Designing a minibinder for a DUF4440 domain-containing protein

How does a small helical protein cover a surface that is part oily and part polar? This site on the DUF4440 domain-containing protein from Sphingobium chungbukense mixes aliphatic and aromatic side chains with amides, hydroxyls, acids and exposed backbone. Nonpolar groups gain from being buried, while polar groups that lose their water need new hydrogen-bond partners.

Target sequence: MADTAADDAAALLRRFQADFNAGHSDRMAGYYTTDFAAIVNGAAVDRAAYLQSVDQLLSAGFGEIRFETHLYRRLAPELVLVHGTTFIADPGGATHRSAFSIICAGGGPAMRFAQTHSSVPGVAP

Starting design, an 87-residue minibinder: MKSKEERVRELAFLALMSFVFVINTGNPELFDLAMDNFEEEAKEYTEEEVKEAIEKFFEWLERSKKRAKKFKEAYEAYKEWRKEKKQ

Here is the predicted structure of the unmutated complex.
Amino acid sequence: MADTAADDAAALLRRFQADFNAGHSDRMAGYYTTDFAAIVNGAAVDRAAYLQSVDQLLSAGFGEIRFETHLYRRLAPELVLVHGTTFIADPGGATHRSAFSIICAGGGPAMRFAQTHSSVPGVAP
Amino acid sequence: MKSKEERVRELAFLALMSFVFVINTGNPELFDLAMDNFEEEAKEYTEEEVKEAIEKFFEWLERSKKRAKKFKEAYEAYKEWRKEKKQ
Repeated sequence: MADTAADDAAALLRRFQADFNAGHSDRMAGYYTTDFAAIVNGAAVDRAAYLQSVDQLLSAGFGEIRFETHLYRRLAPELVLVHGTTFIADPGGATHRSAFSIICAGGGPAMRFAQTHSSVPGVAP
Repeated sequence: MKSKEERVRELAFLALMSFVFVINTGNPELFDLAMDNFEEEAKEYTEEEVKEAIEKFFEWLERSKKRAKKFKEAYEAYKEWRKEKKQ
């Protein structure tokens, strides 16, 4: 069990990555709090819609997800902020990236994603 | 310098991220936002690149019949919503 906020959040991301890359779509819901909400490319997306979208990415053959984290910051005893870049491969093997900010809630193995904000970089004004 | 193929895939991925997450909301206002985002970014591409990106986007969507159906339903709802907005 990790002793620090960074260790807990990093372990969460590693578990998520392993399950996502193994195609365990049935396990995705357990990574998110019941009140989870997201913003993706400016759109506010609730938990149900977000999880359906994750399932659709997996079924379309997207995979090889990985994270490069830039910041871990403890906001409260059971809240950790993470910033980073997500990399994912499309069905043809090309890698795409998106920026993310995640609030992780809980402690140790109980930590879950509580809120995400993600976007594809490079959108011109 | 990015190749045409790389540019096409990047625009297709932007479309995928914009639309996949909103089509499950059932909200045509969010679909309109996805359309706006795509149309604005597409201004940086040629017409041929945009056409190829749309083809790639649908190729990815069609890998799941459920997702392709969901997109079609969301687009039809968006078209009806837009008619009311224009009145």

The structures here are computed rather than measured, so read every effect on binding as a prediction. Each variant is made from the working design, the best so far, and compared with it. Edits carry forward only when the variant comes out ahead.

Variant 1. Problem: What does F13M+E40M do, with a methionine placed in each of the binder's first two helices? Solution: It is predicted to weaken binding greatly. The binder's F13 ring lies among target F62, I88, H96 and V120, while binder E40 has no stable partner. The variant cannot be placed reliably on the target. A flexible methionine may fill the ring's space poorly, but neither edit is tested alone.

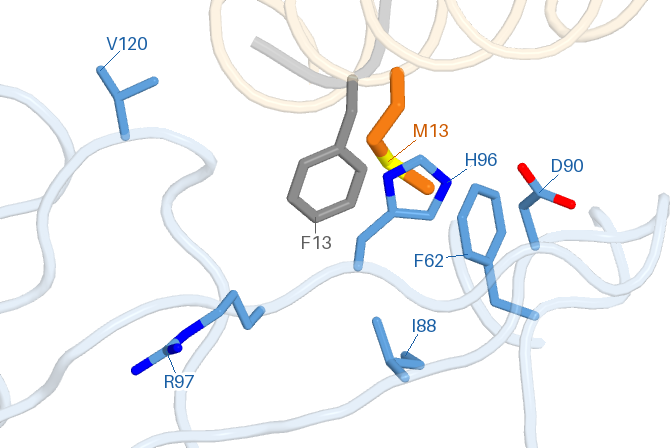
F13M beside target F62, I88, H96 and V120, with the old side chain in gray, the new one in orange and target residues in blue. Only one of the repeated predictions is pictured each time, with dashes for its possible hydrogen bonds; the description keeps to bonds found in a majority of the models.

Variant 2. Problem: How does F21P+W60F fare, changing aromatic residues in binder helices 1 and 3? Solution: It comes out far behind in the prediction. Binder F21 rests against target V40, Y50, S53 and L57, and binder W60 against target F62, D90 and P91. No dependable binding arrangement remains. Proline removes an aromatic ring and tends to disrupt helices, while phenylalanine covers less surface than tryptophan, so either could contribute.

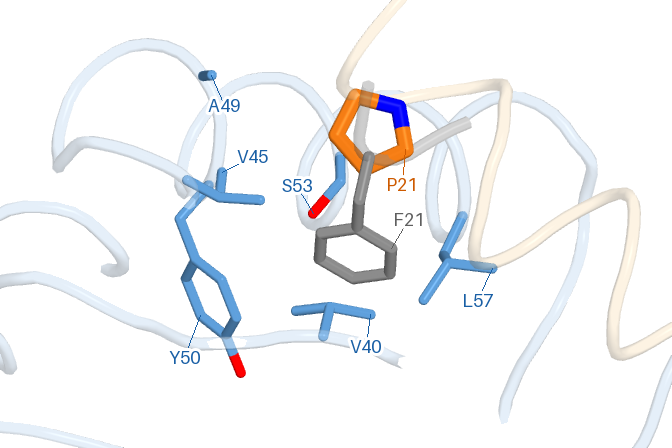
F21P with target V40, Y50, S53 and L57.

Variant 3. Problem: What follows from W60L, a leucine for the tryptophan in binder helix 3? Solution: The edit is expected to hurt. Leucine keeps no steady hold on target F62, D90 or P91, and the binder shifts. Its F13 leaves target I88, H96 and V120 for D90 and P91, and its L14 meets target P121. This suggests that the broad indole ring helps set the position of the whole binder.

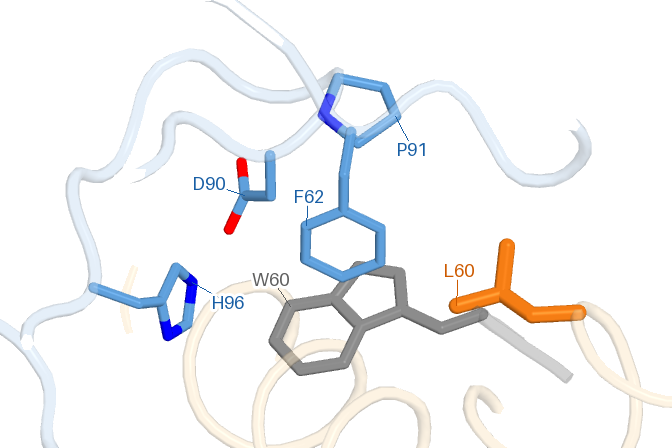
W60L beside target F62, D90, P91 and H96.

Variant 4. Problem: What happens with W60K+R63I, both in binder helix 3? Solution: The pair is predicted to weaken binding sharply. Besides the tryptophan, it removes binder R63, which lies against target A60 and P91 and hydrogen-bonds to the A60 backbone. The new placement is uncertain. Lysine lacks a flat ring and the isoleucine side chain cannot donate a hydrogen bond, so both are plausible causes.

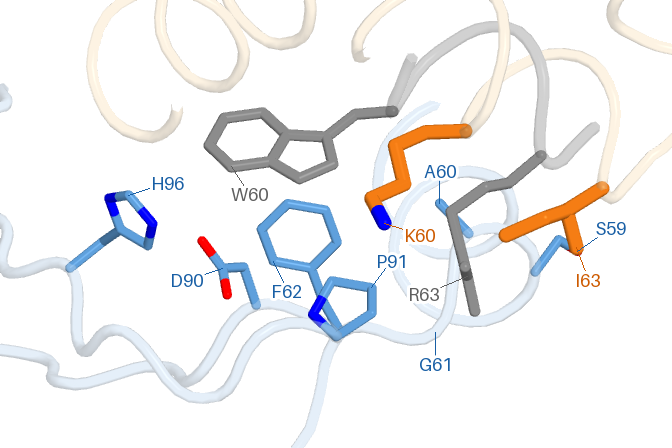
W60K+R63I with target A60, F62, D90 and P91.

Variant 5. Problem: What is the effect of E44D, which shortens an acidic side chain in binder helix 2? Solution: Predicted binding is about unchanged, and the edit is not kept. Binder E44 has no lasting contact, and the aspartate only grazes target V123. Keeping the same charge at the margin of the interface probably disturbs little.

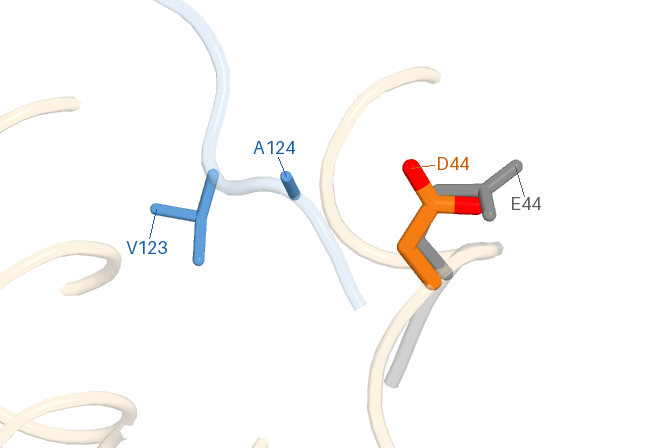
E44D near target V123 and A124.

Variant 6. Problem: Where does E44F+W60K lead, adding a ring to binder helix 2 and taking one from helix 3? Solution: It comes out far behind in the prediction, with no trustworthy bound structure. Binder E44 has no firm contact to lose, whereas W60 covers target F62, D90 and P91. Losing the tryptophan is the likelier cause, though the phenylalanine's part is not isolated.

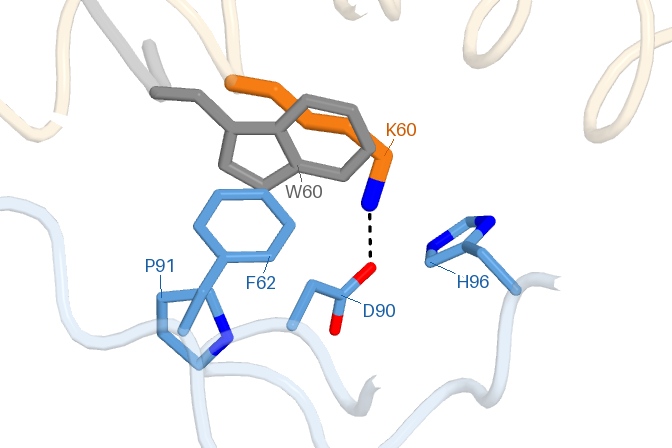
W60K with target F62, D90, P91 and H96.

Variant 7. Problem: How does binder helix 2 take L30I+E44L? Solution: These edits are expected to hurt badly. Binder L30 leans on target A43 and binder E44 has no regular partner, but the variant's contacts cannot be read with confidence. Isoleucine branches close to the backbone and may suit the helix less well, yet the old contacts do not explain so large a drop.

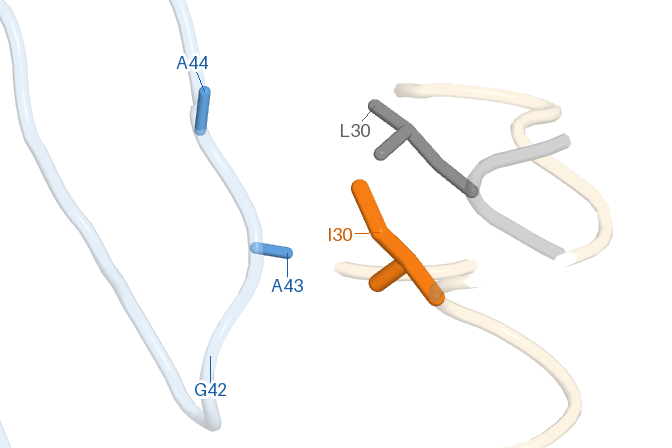
L30I beside target G42, A43 and A44.

Variant 8. Problem: What does an arginine do in binder helix 3, as W60R? Solution: It is predicted to weaken binding greatly. In principle arginine could pair with target D90, but the variant finds no convincing position. Because this edit stands alone, it suggests that a positive charge cannot replace the tryptophan's broad face against target F62 and P91.

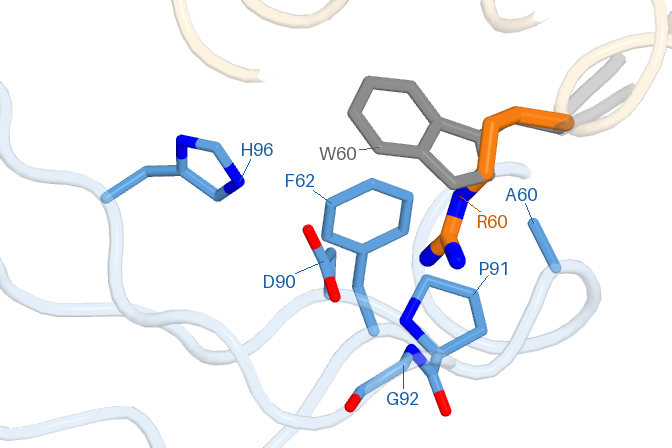
W60R, with the variant laid onto the earlier design's pose, beside target F62, D90, P91 and H96.

Variant 9. Problem: What comes of S18I, exchanging a hydroxyl for a branched hydrocarbon in binder helix 1? Solution: The prediction is about level, so serine stays. A hydrogen bond to target N41 becomes a packing contact with the same residue. Binder V20 gains target Q56, and binder F21 trades target L57 for V45. Meanwhile binder L33 leaves target G42, and binder R67 loses its bond to the target's Q56 backbone. The gains and losses may roughly cancel.

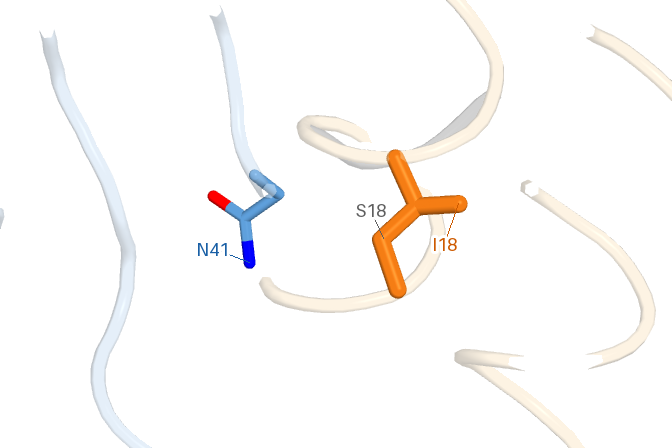
S18I next to target N41.

Variant 10. Problem: What does V20R+L30A do, enlarging a side chain in binder helix 1 and trimming one in helix 2? Solution: It is expected to hurt severely. Binder V20 sits against target S53 and hydrogen-bonds to it through its own backbone, while binder L30 touches target A43. The variant has no reliable placement. Arginine may crowd a close approach and alanine may fall short of the target, but their effects cannot be separated.

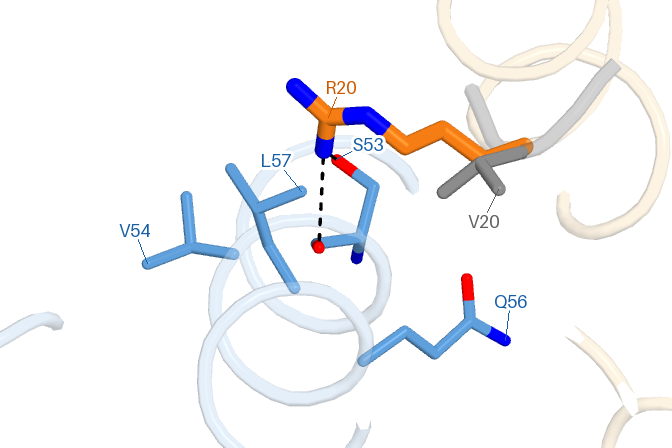
V20R with target S53, V54, Q56 and L57.

Variant 11. Problem: How does R9H+E41T fare, replacing charged residues in binder helices 1 and 2? Solution: It comes out behind in the prediction. Binder R9 rests on target A94, whereas histidine only brushes target D90, A94 and H96. Likewise, binder E41 lies against target V123, while threonine just skims target G122 and V123. The shorter side chains seem to lack the reach for firm contact.

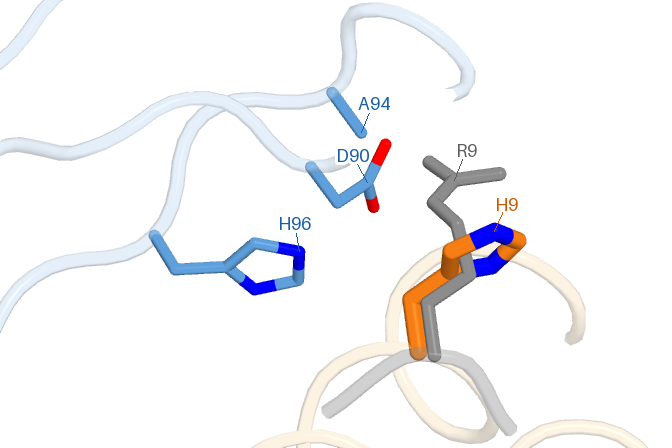
R9H near target D90, A94 and H96.

Variant 12. Problem: What results from L30M+E41L, which makes binder helix 2 less polar? Solution: The pair is predicted to weaken binding. Methionine keeps target A43 and adds A44, but the new leucine gives up target V123 and hardly reaches G122. Binder S18 also loses its hydrogen bond to target N41. These losses may outweigh whatever the methionine adds.

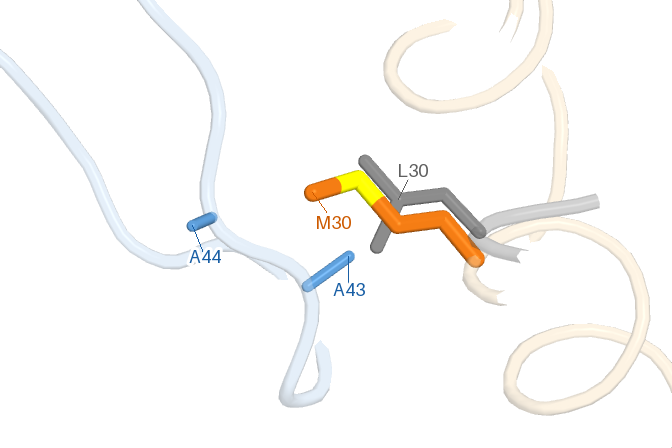
L30M beside target A43 and A44.

Variant 13. Problem: What happens when L14H+F21Q makes binder helix 1 more polar? Solution: The change is expected to hurt. Histidine settles against target V120, which the leucine only grazes. Glutamine, however, retains just target V40 from the ring's contacts, giving up Y50, S53 and L57. Hydrogen bonds from the binder's V20 backbone and N24 to target S53 also vanish. The F21 ring may therefore help hold its polar neighbors in place.

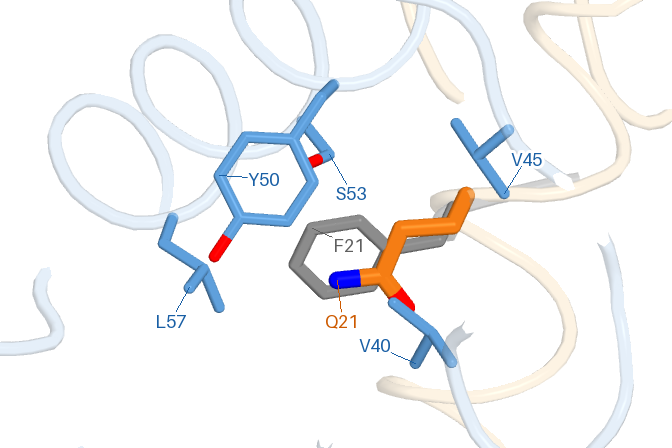
F21Q with target V40, Y50, S53 and L57.

Variant 14. Problem: What does added aromatic surface do in binder helices 1 and 2, as F21W+E40F? Solution: The variant comes out behind in the prediction. Tryptophan keeps the partners of binder F21 and adds target V54, while binder L33 loses target G42. Binder position 40 still has no stable contact. The larger ring may strain the fit, or the new phenylalanine may be left exposed; the contacts do not settle it.

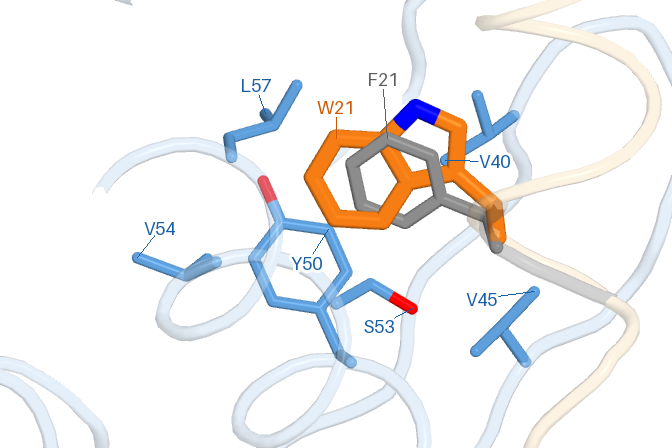
F21W among target V40, Y50, S53, V54 and L57.

Variant 15. Problem: What follows from L30K, a positive charge in binder helix 2? Solution: It is predicted to strengthen binding, and this variant becomes the working design. Leucine's contact with target A43 gives way to a hydrogen bond from lysine to the backbone of target A44. A strand's exposed carbonyl is a natural acceptor, so a long, flexible donor probably suits this spot better than a hydrocarbon.

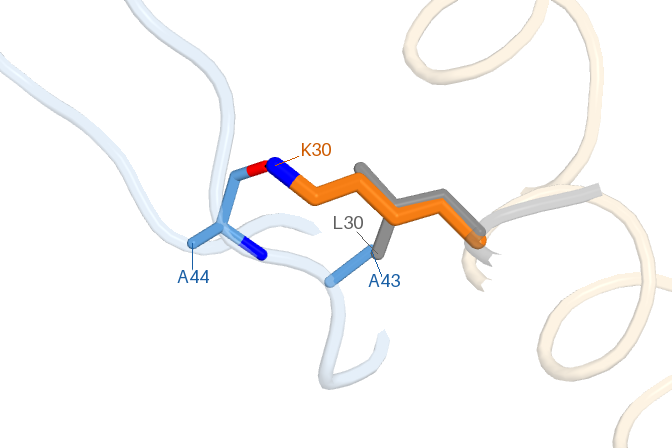
L30K beside target A43 and A44.

Variant 16. Problem: With K30 now in the binder, how does M17Y+L33S fare in helices 1 and 2? Solution: It comes out far behind in the prediction. Tyrosine keeps methionine's contact with target V120, adds V40, N41, S98, S118 and S119, and hydrogen-bonds to S118. But serine abandons the leucine's hold on target G42 and A43, binder L16 loses target L57, and binder N37 loses its bond to the target's N41 backbone. The tyrosine may wedge the surfaces apart, or the missing leucine may be the main cost.

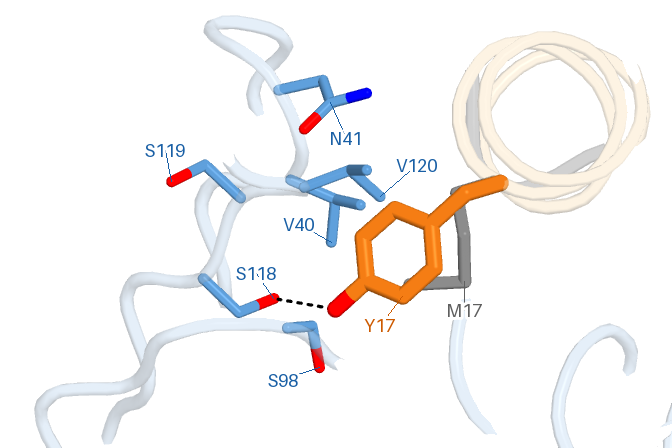
M17Y with target V40, N41, S98, S118, S119 and V120.

Variant 17. Problem: What does R9S+R63Y do, replacing arginines in binder helices 1 and 3? Solution: It is predicted to weaken binding greatly. In the current working design, R9 forms a salt bridge with target D90 and touches A94; serine only brushes target D90 and H96. Binder R63 meets target A60 and P91, while tyrosine meets S59 and A60. The lost charge pair and the lost P91 contact may both matter.

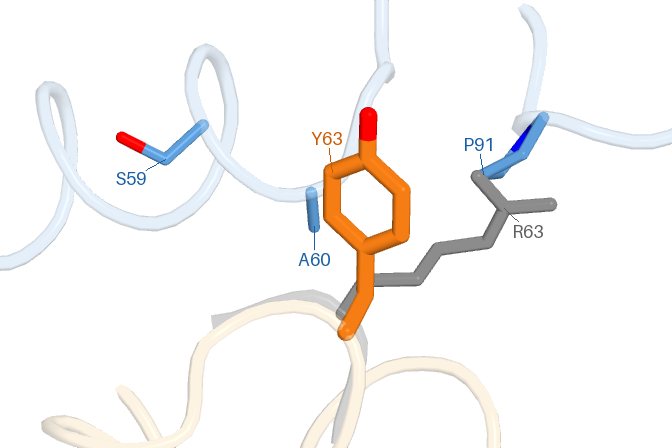
R63Y near target S59, A60 and P91.

Variant 18. Problem: What is the effect of N24P+K30R in binder helices 1 and 2? Solution: The pair is expected to hurt. Proline stays against target A49 and Q52 but lacks asparagine's hydrogen bonds to target S53 and Q56. Arginine preserves the bond to the target's A44 backbone and also lies against that residue. Elsewhere, binder R67 gains a hydrogen bond to target Q56, and binder L14 loses target V123. Proline looks the likelier cause, though it is not tested alone.

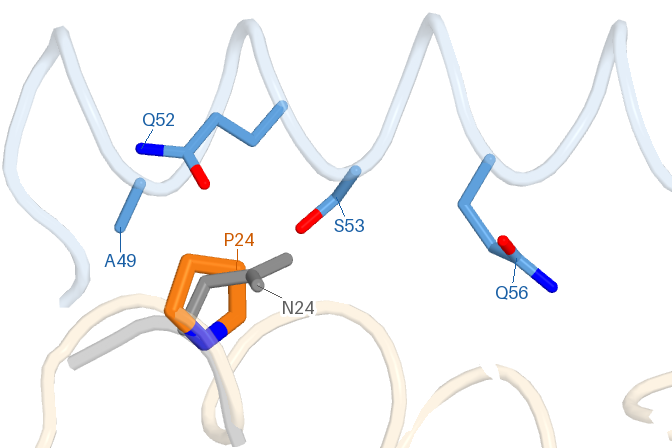
N24P with target A49, Q52, S53 and Q56.

Variant 19. Problem: What comes of S18D+R67A, adding an acid to binder helix 1 and removing a base from helix 4? Solution: It comes out far ahead in the prediction, and both edits join the working design. Aspartate keeps the hydrogen bond to target N41, while alanine still touches target Q56 without bonding to its backbone. Binder Y45 now meets target V123, and binder S64 meets target S59 and A60. Packing is lost between binder V20 and target S53, and between binder L33 and target G42. A carboxylate may accept the hydrogen bond more strongly, and alanine may let the neighboring loop move closer, but neither edit can take the credit alone.

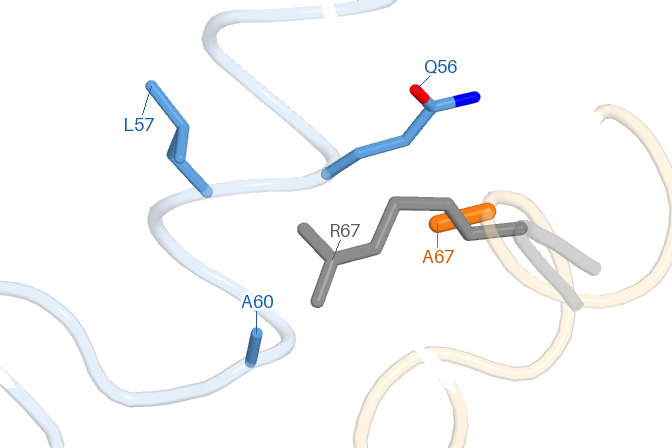
R67A beside target Q56, L57 and A60.

The best design overall is variant 19, which carries S18D+L30K+R67A and is predicted to bind far better than the starting design.

Final sequence: MKSKEERVRELAFLALMDFVFVINTGNPEKFDLAMDNFEEEAKEYTEEEVKEAIEKFFEWLERSKKAAKKFKEAYEAYKEWRKEKKQ

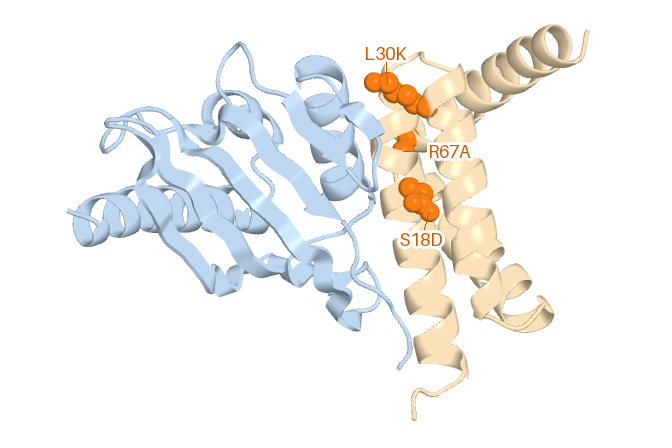
The whole final complex, with the target in pale blue, the binder in pale orange and side chains that differ from the start as orange spheres.

What does this target want from a binder? The predictions favor an aromatic core: binder F13 against target F62, I88, H96 and V120; binder F21 against target V40, V45, Y50, S53 and L57; and binder W60 against target F62, D90 and P91. The case for tryptophan is clearest because single edits test it. Around these rings, the binder's L14, L16, M17, V20 and L33 supply aliphatic contact.

The predictions also favor polar side chains matched to specific partners. Binder K30, N37 and R63 bond to the target backbone at A44, N41 and A60, respectively. Binder D18 bonds to target N41, and binder N24 to target S53 and Q56. Binder R9 and K66 form salt bridges with target D90 and D55, respectively. A small alanine at binder position 67 is favored in combination with D18.

The predictions argue against leucine or a positive charge at binder position 60. With less certainty, since the edits come in pairs, they also disfavor proline in helix 1, replacing F13 or F21, shortening R9 or L33, and adding bulk at binder positions 17 and 20. Extra contact at one spot is not expected to help when it costs the fit of the surrounding interface.